An antibody Fv against a DUF721 domain-containing protein

A surface that mixes oily and aromatic side chains with lysines and arginines poses a double problem. A binder must cover the nonpolar parts closely, yet give each polar group it buries a partner to replace lost water. Here that surface spans helix, strand and loop on a DUF721 domain-containing protein from Candidatus Doudnabacteria. All structures and binding outcomes below are computed, and none is measured at the bench.

Target sequence: MESLKNLLKQKKKGRGLNRPLQIYELFGVWNDRAKSYFGGKNIRCHPKFLRGKTLYVQVQGAALASELQLRHADLVKKINDHFGKKMVERIVFKL

Starting Fv: VH: QVQLVQSGAEVKKPGASVKVSCKVSGYTFDDYIIHWVRQAPGKGLEWMGGFVIGDDKAIYAQKFQGRVTMTEDTSTDTAYMELSSLRSEDTAVYYCATINFTEESIFGFGPWGQGTLVTVSS VL: QSVVTQPPSVSAAPGQKVTISCSGSSSNIGGYSVSWYQQLPGTAPKLLIYDDDERPSGIPDRFSGSKSGTSATLGITGLQTGDEADYYCGTGPFGRIPLVFGGGTKLTVL

Folding the sequences together gives this model.
Amino acid sequence: MESLKNLLKQKKKGRGLNRPLQIYELFGVWNDRAKSYFGGKNIRCHPKFLRGKTLYVQVQGAALASELQLRHADLVKKINDHFGKKMVERIVFKL
Amino acid sequence: QVQLVQSGAEVKKPGASVKVSCKVSGYTFDDYIIHWVRQAPGKGLEWMGGFVIGDDKAIYAQKFQGRVTMTEDTSTDTAYMELSSLRSEDTAVYYCATINFTEESIFGFGPWGQGTLVTVSS
Amino acid sequence: QSVVTQPPSVSAAPGQKVTISCSGSSSNIGGYSVSWYQQLPGTAPKLLIYDDDERPSGIPDRFSGSKSGTSATLGITGLQTGDEADYYCGTGPFGRIPLVFGGGTKLTVL
């Protein structure tokens, strides 16, 4: 636990990490992890906001929303693995 | 209230380098994220680069890769953008801008610095 | 490279309504949120609209935004001479950080 916190502090040389900056990182991680299911191609979605531990994501098209919903649990795991904690409990896909 | 104050105008010859500073004030206990956007005379806004969380170095627009370096000095709350191998088409106003965000979301750029005119002429 | 297009200029009389378009593709406007920036003469840009249609605090409701498909629109009603400025749309994948700007639209209030 403490060594992971120290590693995160080391990774932000020249940039501090605080609660507002975690949202900036979350939105970047979302984009990187979500597009991995689609061969690294940009997909038509973007995070809107984090309310509590629920991430709201805007998605263009019901087919993409269904694809992402099928991967909900894996996406939550990938995001939380990056942060080393439960950053997100669920994701809501909005059309 | 966050304010960004940039260094003064510069005149450079082709092939030289320029380093523009951006001092951030008004933050008390929160951090900030600085991006750089330039605007050639009579032209539109062009994103150059900035820091993206998840990496401890800045990400640059492809056209500036290899010529631009963005750094910060946290002891003085000052960000720097250095552009090398200057050409006449690099004549522009260079802006620094913060990312406007809260614990819940990101809203885009703002506030901005006042801009720094860099003129590249023979 | 992703391209986002705006008309170079628009004009209308005081009190009238004007719209400014921002046209792109499914890989930019169609996939990511759009923001709008106002740049008054000799000043830095100011955020006017975010997330397609939301106004920051202090922006009057005569400014509005919308998006349909791969096109976004800034609407301005009750035009004032102080609205004479350049207007830019922006979009990008990093949570409303515009890595791509439109070319800008000069609004003249006649």

Binder residues carry H: for the heavy chain or L: for the light chain, numbered sequentially along each. Unprefixed residues belong to the target, so H46 is a target histidine. Each step mutates the template, meaning the best design so far. The first template is the starting Fv, which cannot be placed reliably on the target.

Step 1 combines H:F51->I and H:S105->I, and the predicted affinity flag points down. CDR-H2 loses an aromatic ring, and CDR-H3 trades a hydroxyl for a branched hydrocarbon. Neither design docks convincingly, so contacts cannot explain the decline. The template stays.

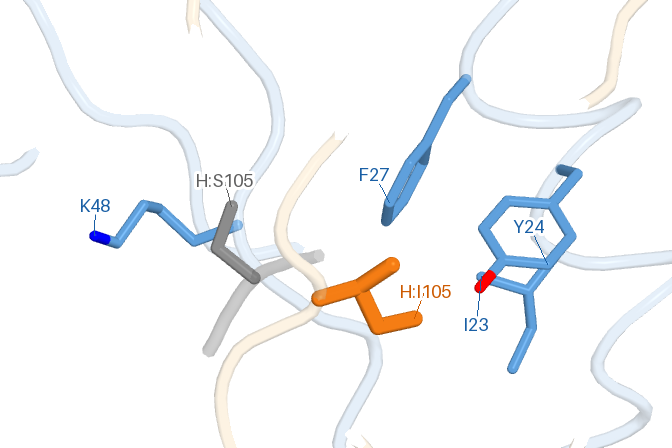
H:S105->I near target I23, Y24, F27 and K48, with the old binder overlaid on the new pose; old side chains are gray, new ones orange and target residues blue. In every panel, a dashed line is a polar contact in that particular model; a bond that most other predictions lack is treated as absent in the text.

Step 2 sets H:I33->E and L:S26->Q against the template, and the variant is predicted to bind more weakly. A charge replaces a hydrophobic group in CDR-H1, while a polar side chain lengthens in CDR-L1. With the binding mode still uncertain, no structural reason can be given, and both are dropped.

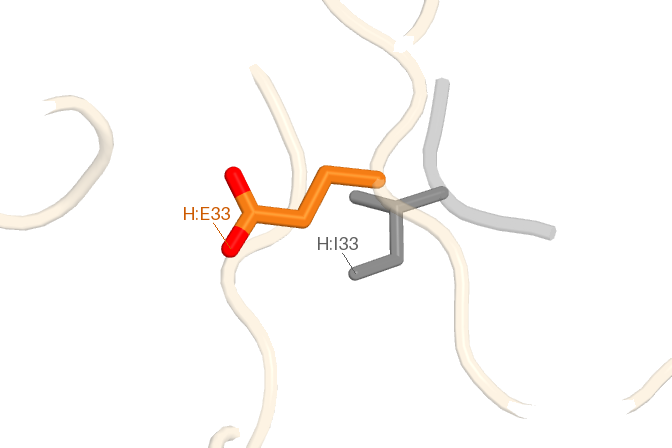
H:I33->E, with the old binder overlaid on the new pose and no target residue close enough to draw.

Step 3, the mutant H:E103->L, L:S26->L and L:G30->R, is classed as affinity-reducing in the prediction. It removes an acid from CDR-H3 and adds bulk and a base to CDR-L1. Extra positive charge may suit this basic target poorly, but there is no trustworthy complex to check that against. None is kept.

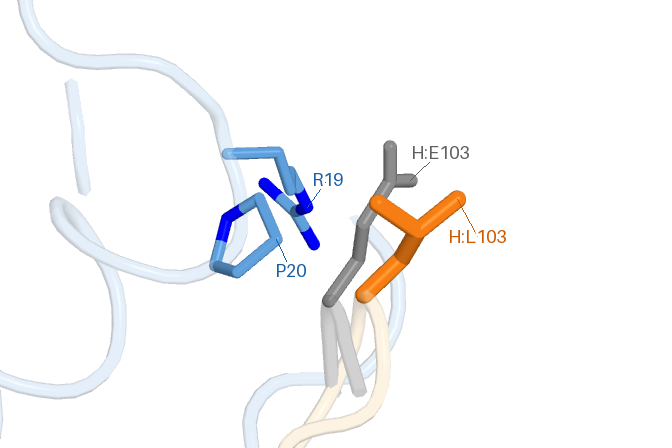
H:E103->L beside target R19 and P20.

With H:D55->Y and H:I99->A in step 4, affinity is expected to increase. A credible binding mode emerges, although neither new residue touches the target consistently in it. CDR-H2 exchanges a charge for a ring, and the smaller side chain may give CDR-H3 room to settle, but the contacts do not establish the cause. Both mutations enter the template.

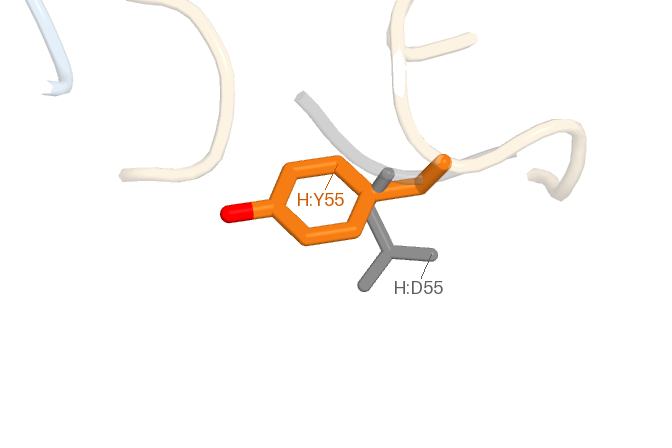
H:D55->Y, with no target residue close enough to draw.

For step 5, H:I33->P and H:I53->V, the predicted flag drops sharply. In the template, H:I33 rests against the helical residues L21 and Y24, and H:I53 grazes L21. The variant can no longer be placed reliably. Proline removes a backbone NH and restricts the chain, so it may distort CDR-H1, though its effect cannot be separated from the valine's. The template stands.

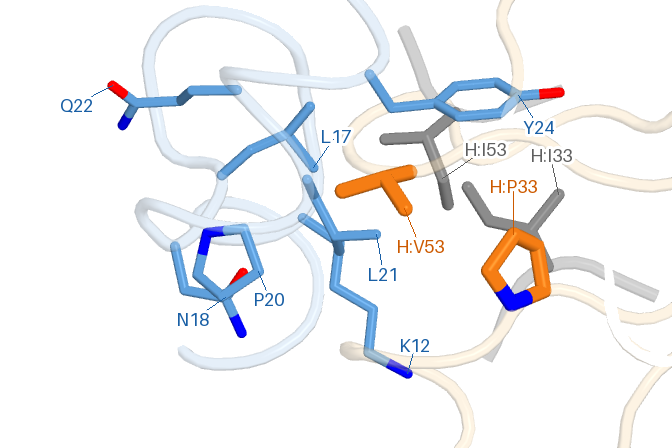
H:I53->V and H:I33->P overlaid on the earlier pose, near target residues including P20, L21 and Y24.

Step 6 makes L:Y32->R and L:F94->Y, and this variant is modelled as binding more tightly than the template. In CDR-L1, position 32 gives up its contact and hydrogen bond with N31, and the arginine only brushes H46. In CDR-L3, the ring at 94 now meets Y24 as well as F27. L:S27 also reaches N42, and L:I97 reaches N31. Broader coverage plausibly outweighs the lost bond, and both mutations are carried forward.

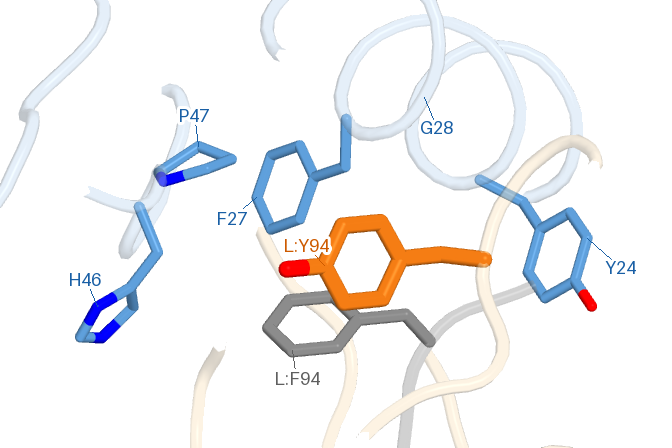
L:F94->Y among target Y24, F27, G28, H46 and P47.

The step 7 mutant, H:G26->F with L:S27->T, falls in the predicted affinity-reducing class. Threonine lies against N42 as serine did, and the new CDR-H1 ring finds no lasting partner. The binder repositions, bringing H:T74 against K9. Replacing glycine may strain the loop, but the contacts offer no clear explanation. Both are discarded.

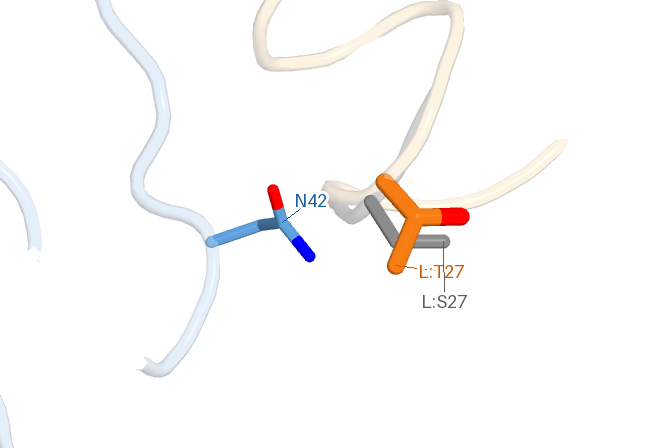
L:S27->T beside target N42.

Given H:V52->S and H:T102->I in step 8, computed affinity decreases. The light touches of H:V52 on Y24 and of H:T102 on P20 and I23 disappear, and the Fv sits differently. H:F107 gains Y24 and L:D52 bonds to H46, but H:E103 loses its contact and backbone hydrogen bond with R19, and H:E104 loses its main-chain pairing with L50. Those CDR-H3 anchors are probably worth more than their replacements. The template is unchanged.

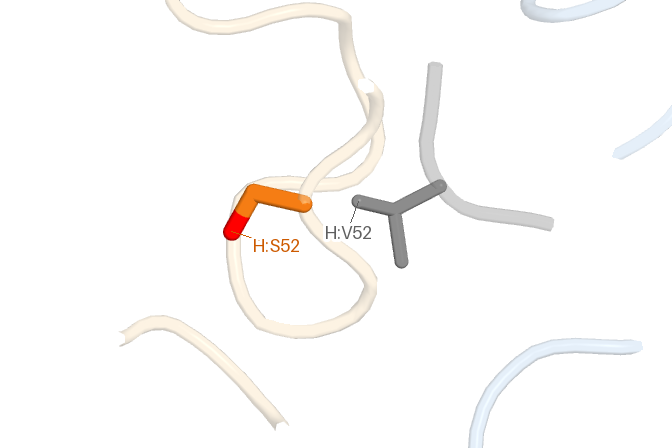
H:V52->S, with the old binder overlaid on the new pose and no target residue close enough to draw.

Step 9 brings L:S33->A and L:G95->S, and the predicted flag is up. Alanine keeps the contact with H46. The glycine had a main-chain hydrogen bond with Y24, whereas serine leans on Y24 and bonds to E25, and L:Y94 picks up a backbone hydrogen bond to Y24. L:R96 now meets E25, and L:I97 moves from N31 to G28. CDR-L3 appears to fit the helix better, although neither mutation is tested alone. Both join the template.

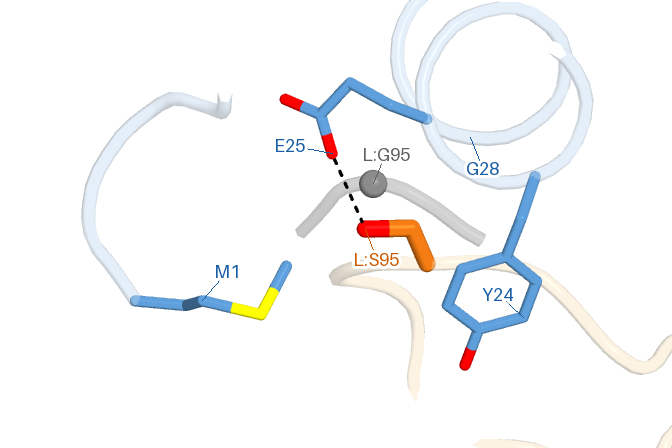
L:G95->S near target Y24, E25 and G28.

Step 10 pairs H:I33->V with two reversions, L:R32->Y and L:A33->S, and variant and template are predicted to bind about equally. The shorter valine releases L21 but holds Y24, which H:A99 and H:F101 now also contact. L:Y32 returns to N31 and L:D51 lies against K48, while L:S33 only skims H46 and L:S27 leaves N42. Gains and losses may cancel, and the template is retained.

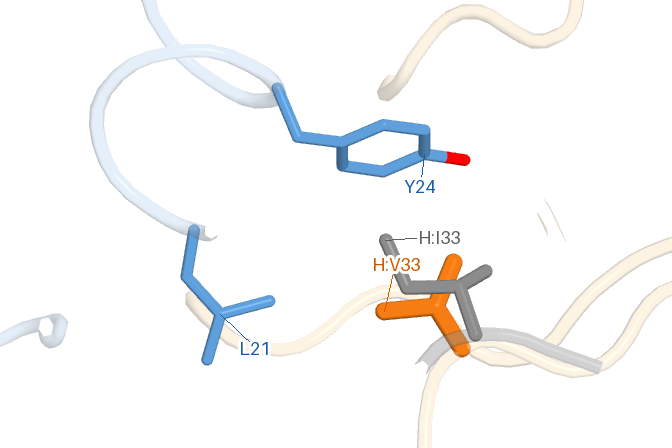
H:I33->V beside target L21 and Y24.

In step 11, the mutant H:I33->V, H:V52->I and L:L99->V is classed as affinity-enhancing by prediction. Valine again keeps Y24 and releases L21, and again H:A99 and H:F101 close on Y24, which suggests that shortening H:I33 lets the ring nestle in. H:I52 makes a full contact with Y24 where valine merely grazed it and L21. L:99 has no consistent contact in either form. H:E104 loses some packing with L50, as does L:Y94 with G28. A snugger pocket for Y24 is the likely benefit, and all three are adopted together.

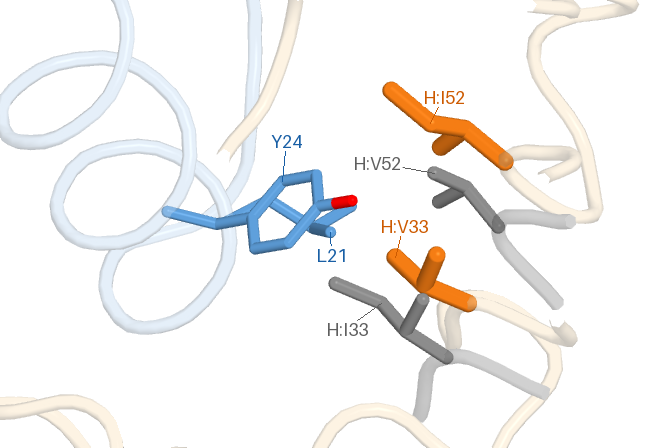
H:I33->V and H:V52->I beside target L21 and Y24.

Under L:D51->N and L:S95->R in step 12, affinity will probably stay about level. In CDR-L2, aspartate had a hydrogen bond to H46 and a salt bridge with K48, while neutral asparagine lies against K48 and bonds to its backbone. L:R95 spans L17, Y24 and E25 and forms a salt bridge with E25, but L:R96 loses that same bridge and its contact with V29. H:D30 pairs with K12, H:T74 bonds to N6, and L:S27 leaves N42. The charge pairs seem to be relocated rather than improved, so the template stays.

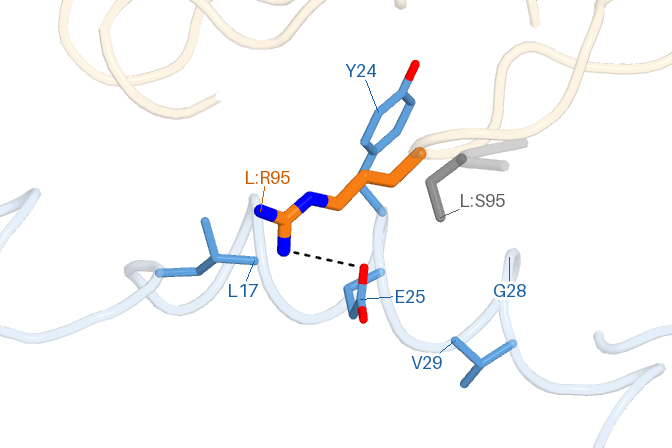
L:S95->R near target L17, Y24, E25, G28 and V29.

Step 13 applies L:S27->I, L:D51->I and L:Y94->N, and the predicted flag is essentially flat. L:I27 still meets N42. L:I51 exchanges polar bonds for nonpolar contact with K48 and F49, while L:D52 and L:K67 take over hydrogen bonding to H46. L:N94 keeps F27 and adds G28 and a backbone hydrogen bond to Y24, and L:R96 replaces L:I97 at G28. Neighbours appear able to compensate here, but nothing is carried forward.

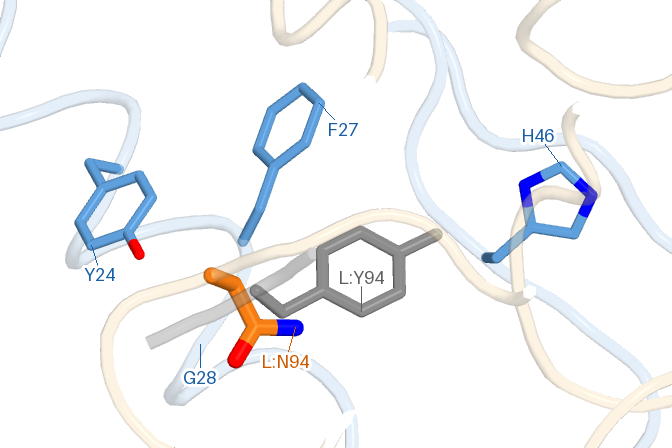
L:Y94->N among target Y24, F27, G28 and H46.

Step 14 compares L:A33->Y and L:Y94->I with the template, and the variant is expected to bind more weakly. L:Y33 contacts H46 as alanine did, and L:I94 covers F27 and G28. L:I97 loses G28, and H:D77 gains a salt bridge with K5. These modest changes do not explain the decline well. The tyrosine may crowd H46, or branching at 94 may fit poorly, and both are rejected.

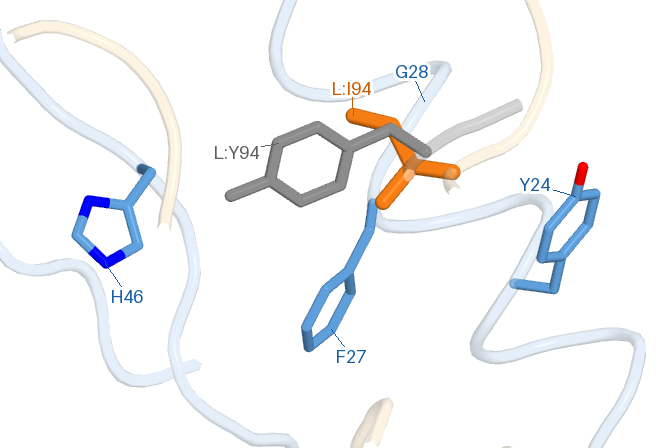
L:Y94->I among target Y24, F27, G28 and H46.

The step 15 mutant, H:A99->I with L:R32->Y, is predicted to be strongly affinity-reducing. Isoleucine still touches Y24, but the binder shifts and H:H35 loses its hydrogen bond to that tyrosine. L:Y32 meets N42, where the arginine had brushed H46, and L:S26 and L:S27 both leave N42. New bonds from L:R96 to the backbone of P47 and K48 do not make up for this. Since L:Y32 was tolerated in the step 10 combination, crowding of Y24 by H:I99 is the likelier cause. Neither is kept.

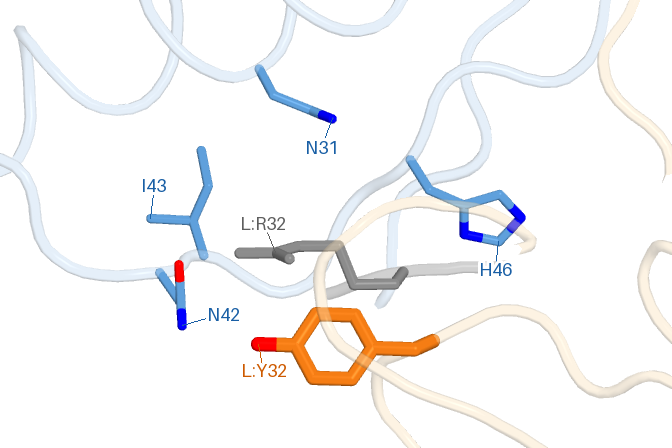
L:R32->Y near target N31, N42, I43 and H46.

With H:D31->E, H:E104->D and L:G31->D in step 16, modelled affinity falls steeply, and no dependable binding mode remains. In the template, H:D31 bonds to N18 and rests on L21. H:E104 pairs its backbone with L50 and lies along R51, forming a salt bridge, and L:G31 sits close to I43 through H46. The two acid swaps preserve charge but alter reach, and the glycine site may lack room for a side chain. Any of these could be responsible, and the template stands.

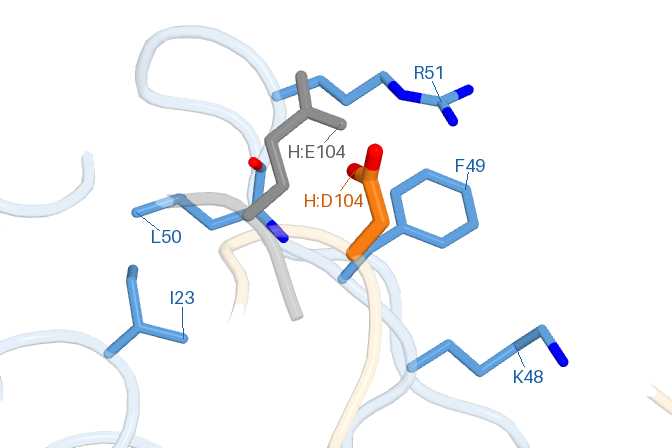
H:E104->D overlaid on the earlier pose, near target I23, K48, F49, L50 and R51.

For step 17, H:F101->W and L:R96->Y, the predicted flag is far down, and the docking becomes unreliable. H:F101 had fitted against P20, L21 and Y24, a space that may be too tight for an indole. L:R96 had touched V29 and formed a salt bridge with E25, which tyrosine cannot reproduce. Either change could be costly, and both are dropped.

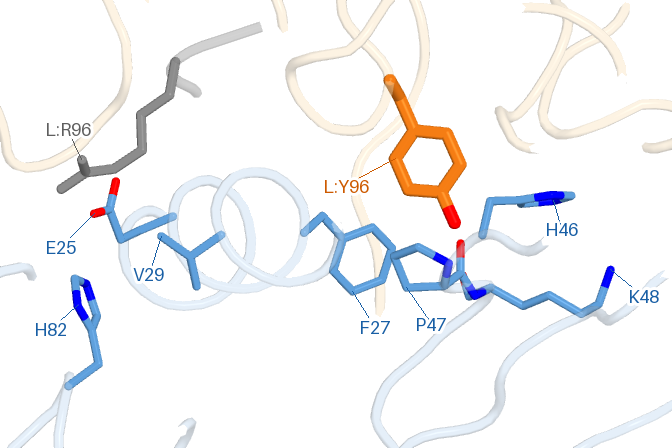
L:R96->Y overlaid on the earlier pose, near target residues including E25, F27 and V29.

The best design overall is the template from step 11, with a confidently modelled interface and far better predicted binding than the start. It carries H:I33->V, H:V52->I, H:D55->Y, H:I99->A, L:Y32->R, L:S33->A, L:F94->Y, L:G95->S and L:L99->V.

Final Fv: VH: QVQLVQSGAEVKKPGASVKVSCKVSGYTFDDYVIHWVRQAPGKGLEWMGGFIIGYDKAIYAQKFQGRVTMTEDTSTDTAYMELSSLRSEDTAVYYCATANFTEESIFGFGPWGQGTLVTVSS VL: QSVVTQPPSVSAAPGQKVTISCSGSSSNIGGRAVSWYQQLPGTAPKLLIYDDDERPSGIPDRFSGSKSGTSATLGITGLQTGDEADYYCGTGPYSRIPVVFGGGTKLTVL

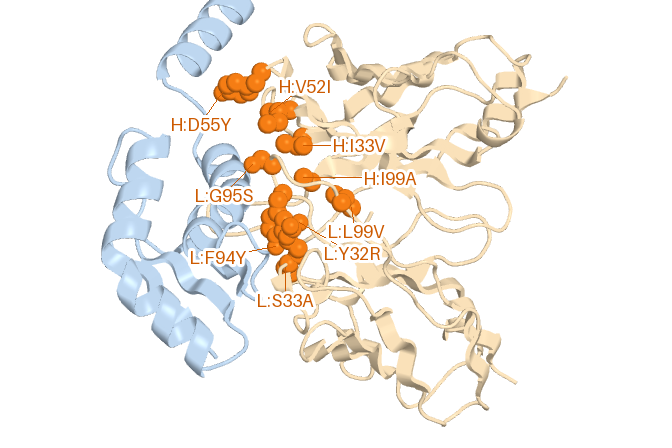
The final complex, with the target pale blue, the binder pale orange and the side chains that differ from the start as orange spheres.

The predictions favor, above all, a fitted pocket around Y24. Nonpolar H:V33, H:I52, H:F101, H:I106 and a small H:A99 line it, and H:H35 supplies a hydrogen bond. Nearby, the aromatic H:Y55 covers K13, L17 and L21 and bonds to the backbone of G16, while H:D31 bonds to N18. CDR-L3 follows the helix, with L:Y94 on F27, a hydrogen-bonding L:S95 and a basic L:R96 at E25, and L:I97 over G28.

Along the strand, the models favor glutamate at H:104 for L50 and R51, a hydroxyl at H:105 for the K48 backbone, and a small L:A33 against H46. H:E103 lies on R19 and P20, while L:S26 and L:S27 hold the loop at N42. L:D51 complements H46 and K48, though this position and L:94 accept different chemistry in some combinations.

Because the mutations come in groups, the cautions are inferences. The predictions argue against extra bulk at H:99 or H:101, proline at H:33, a side chain at L:31, altered reach in H:D31 and H:E104, and leaving E25 without a basic partner. They favor close coverage of the helix with these polar anchors intact.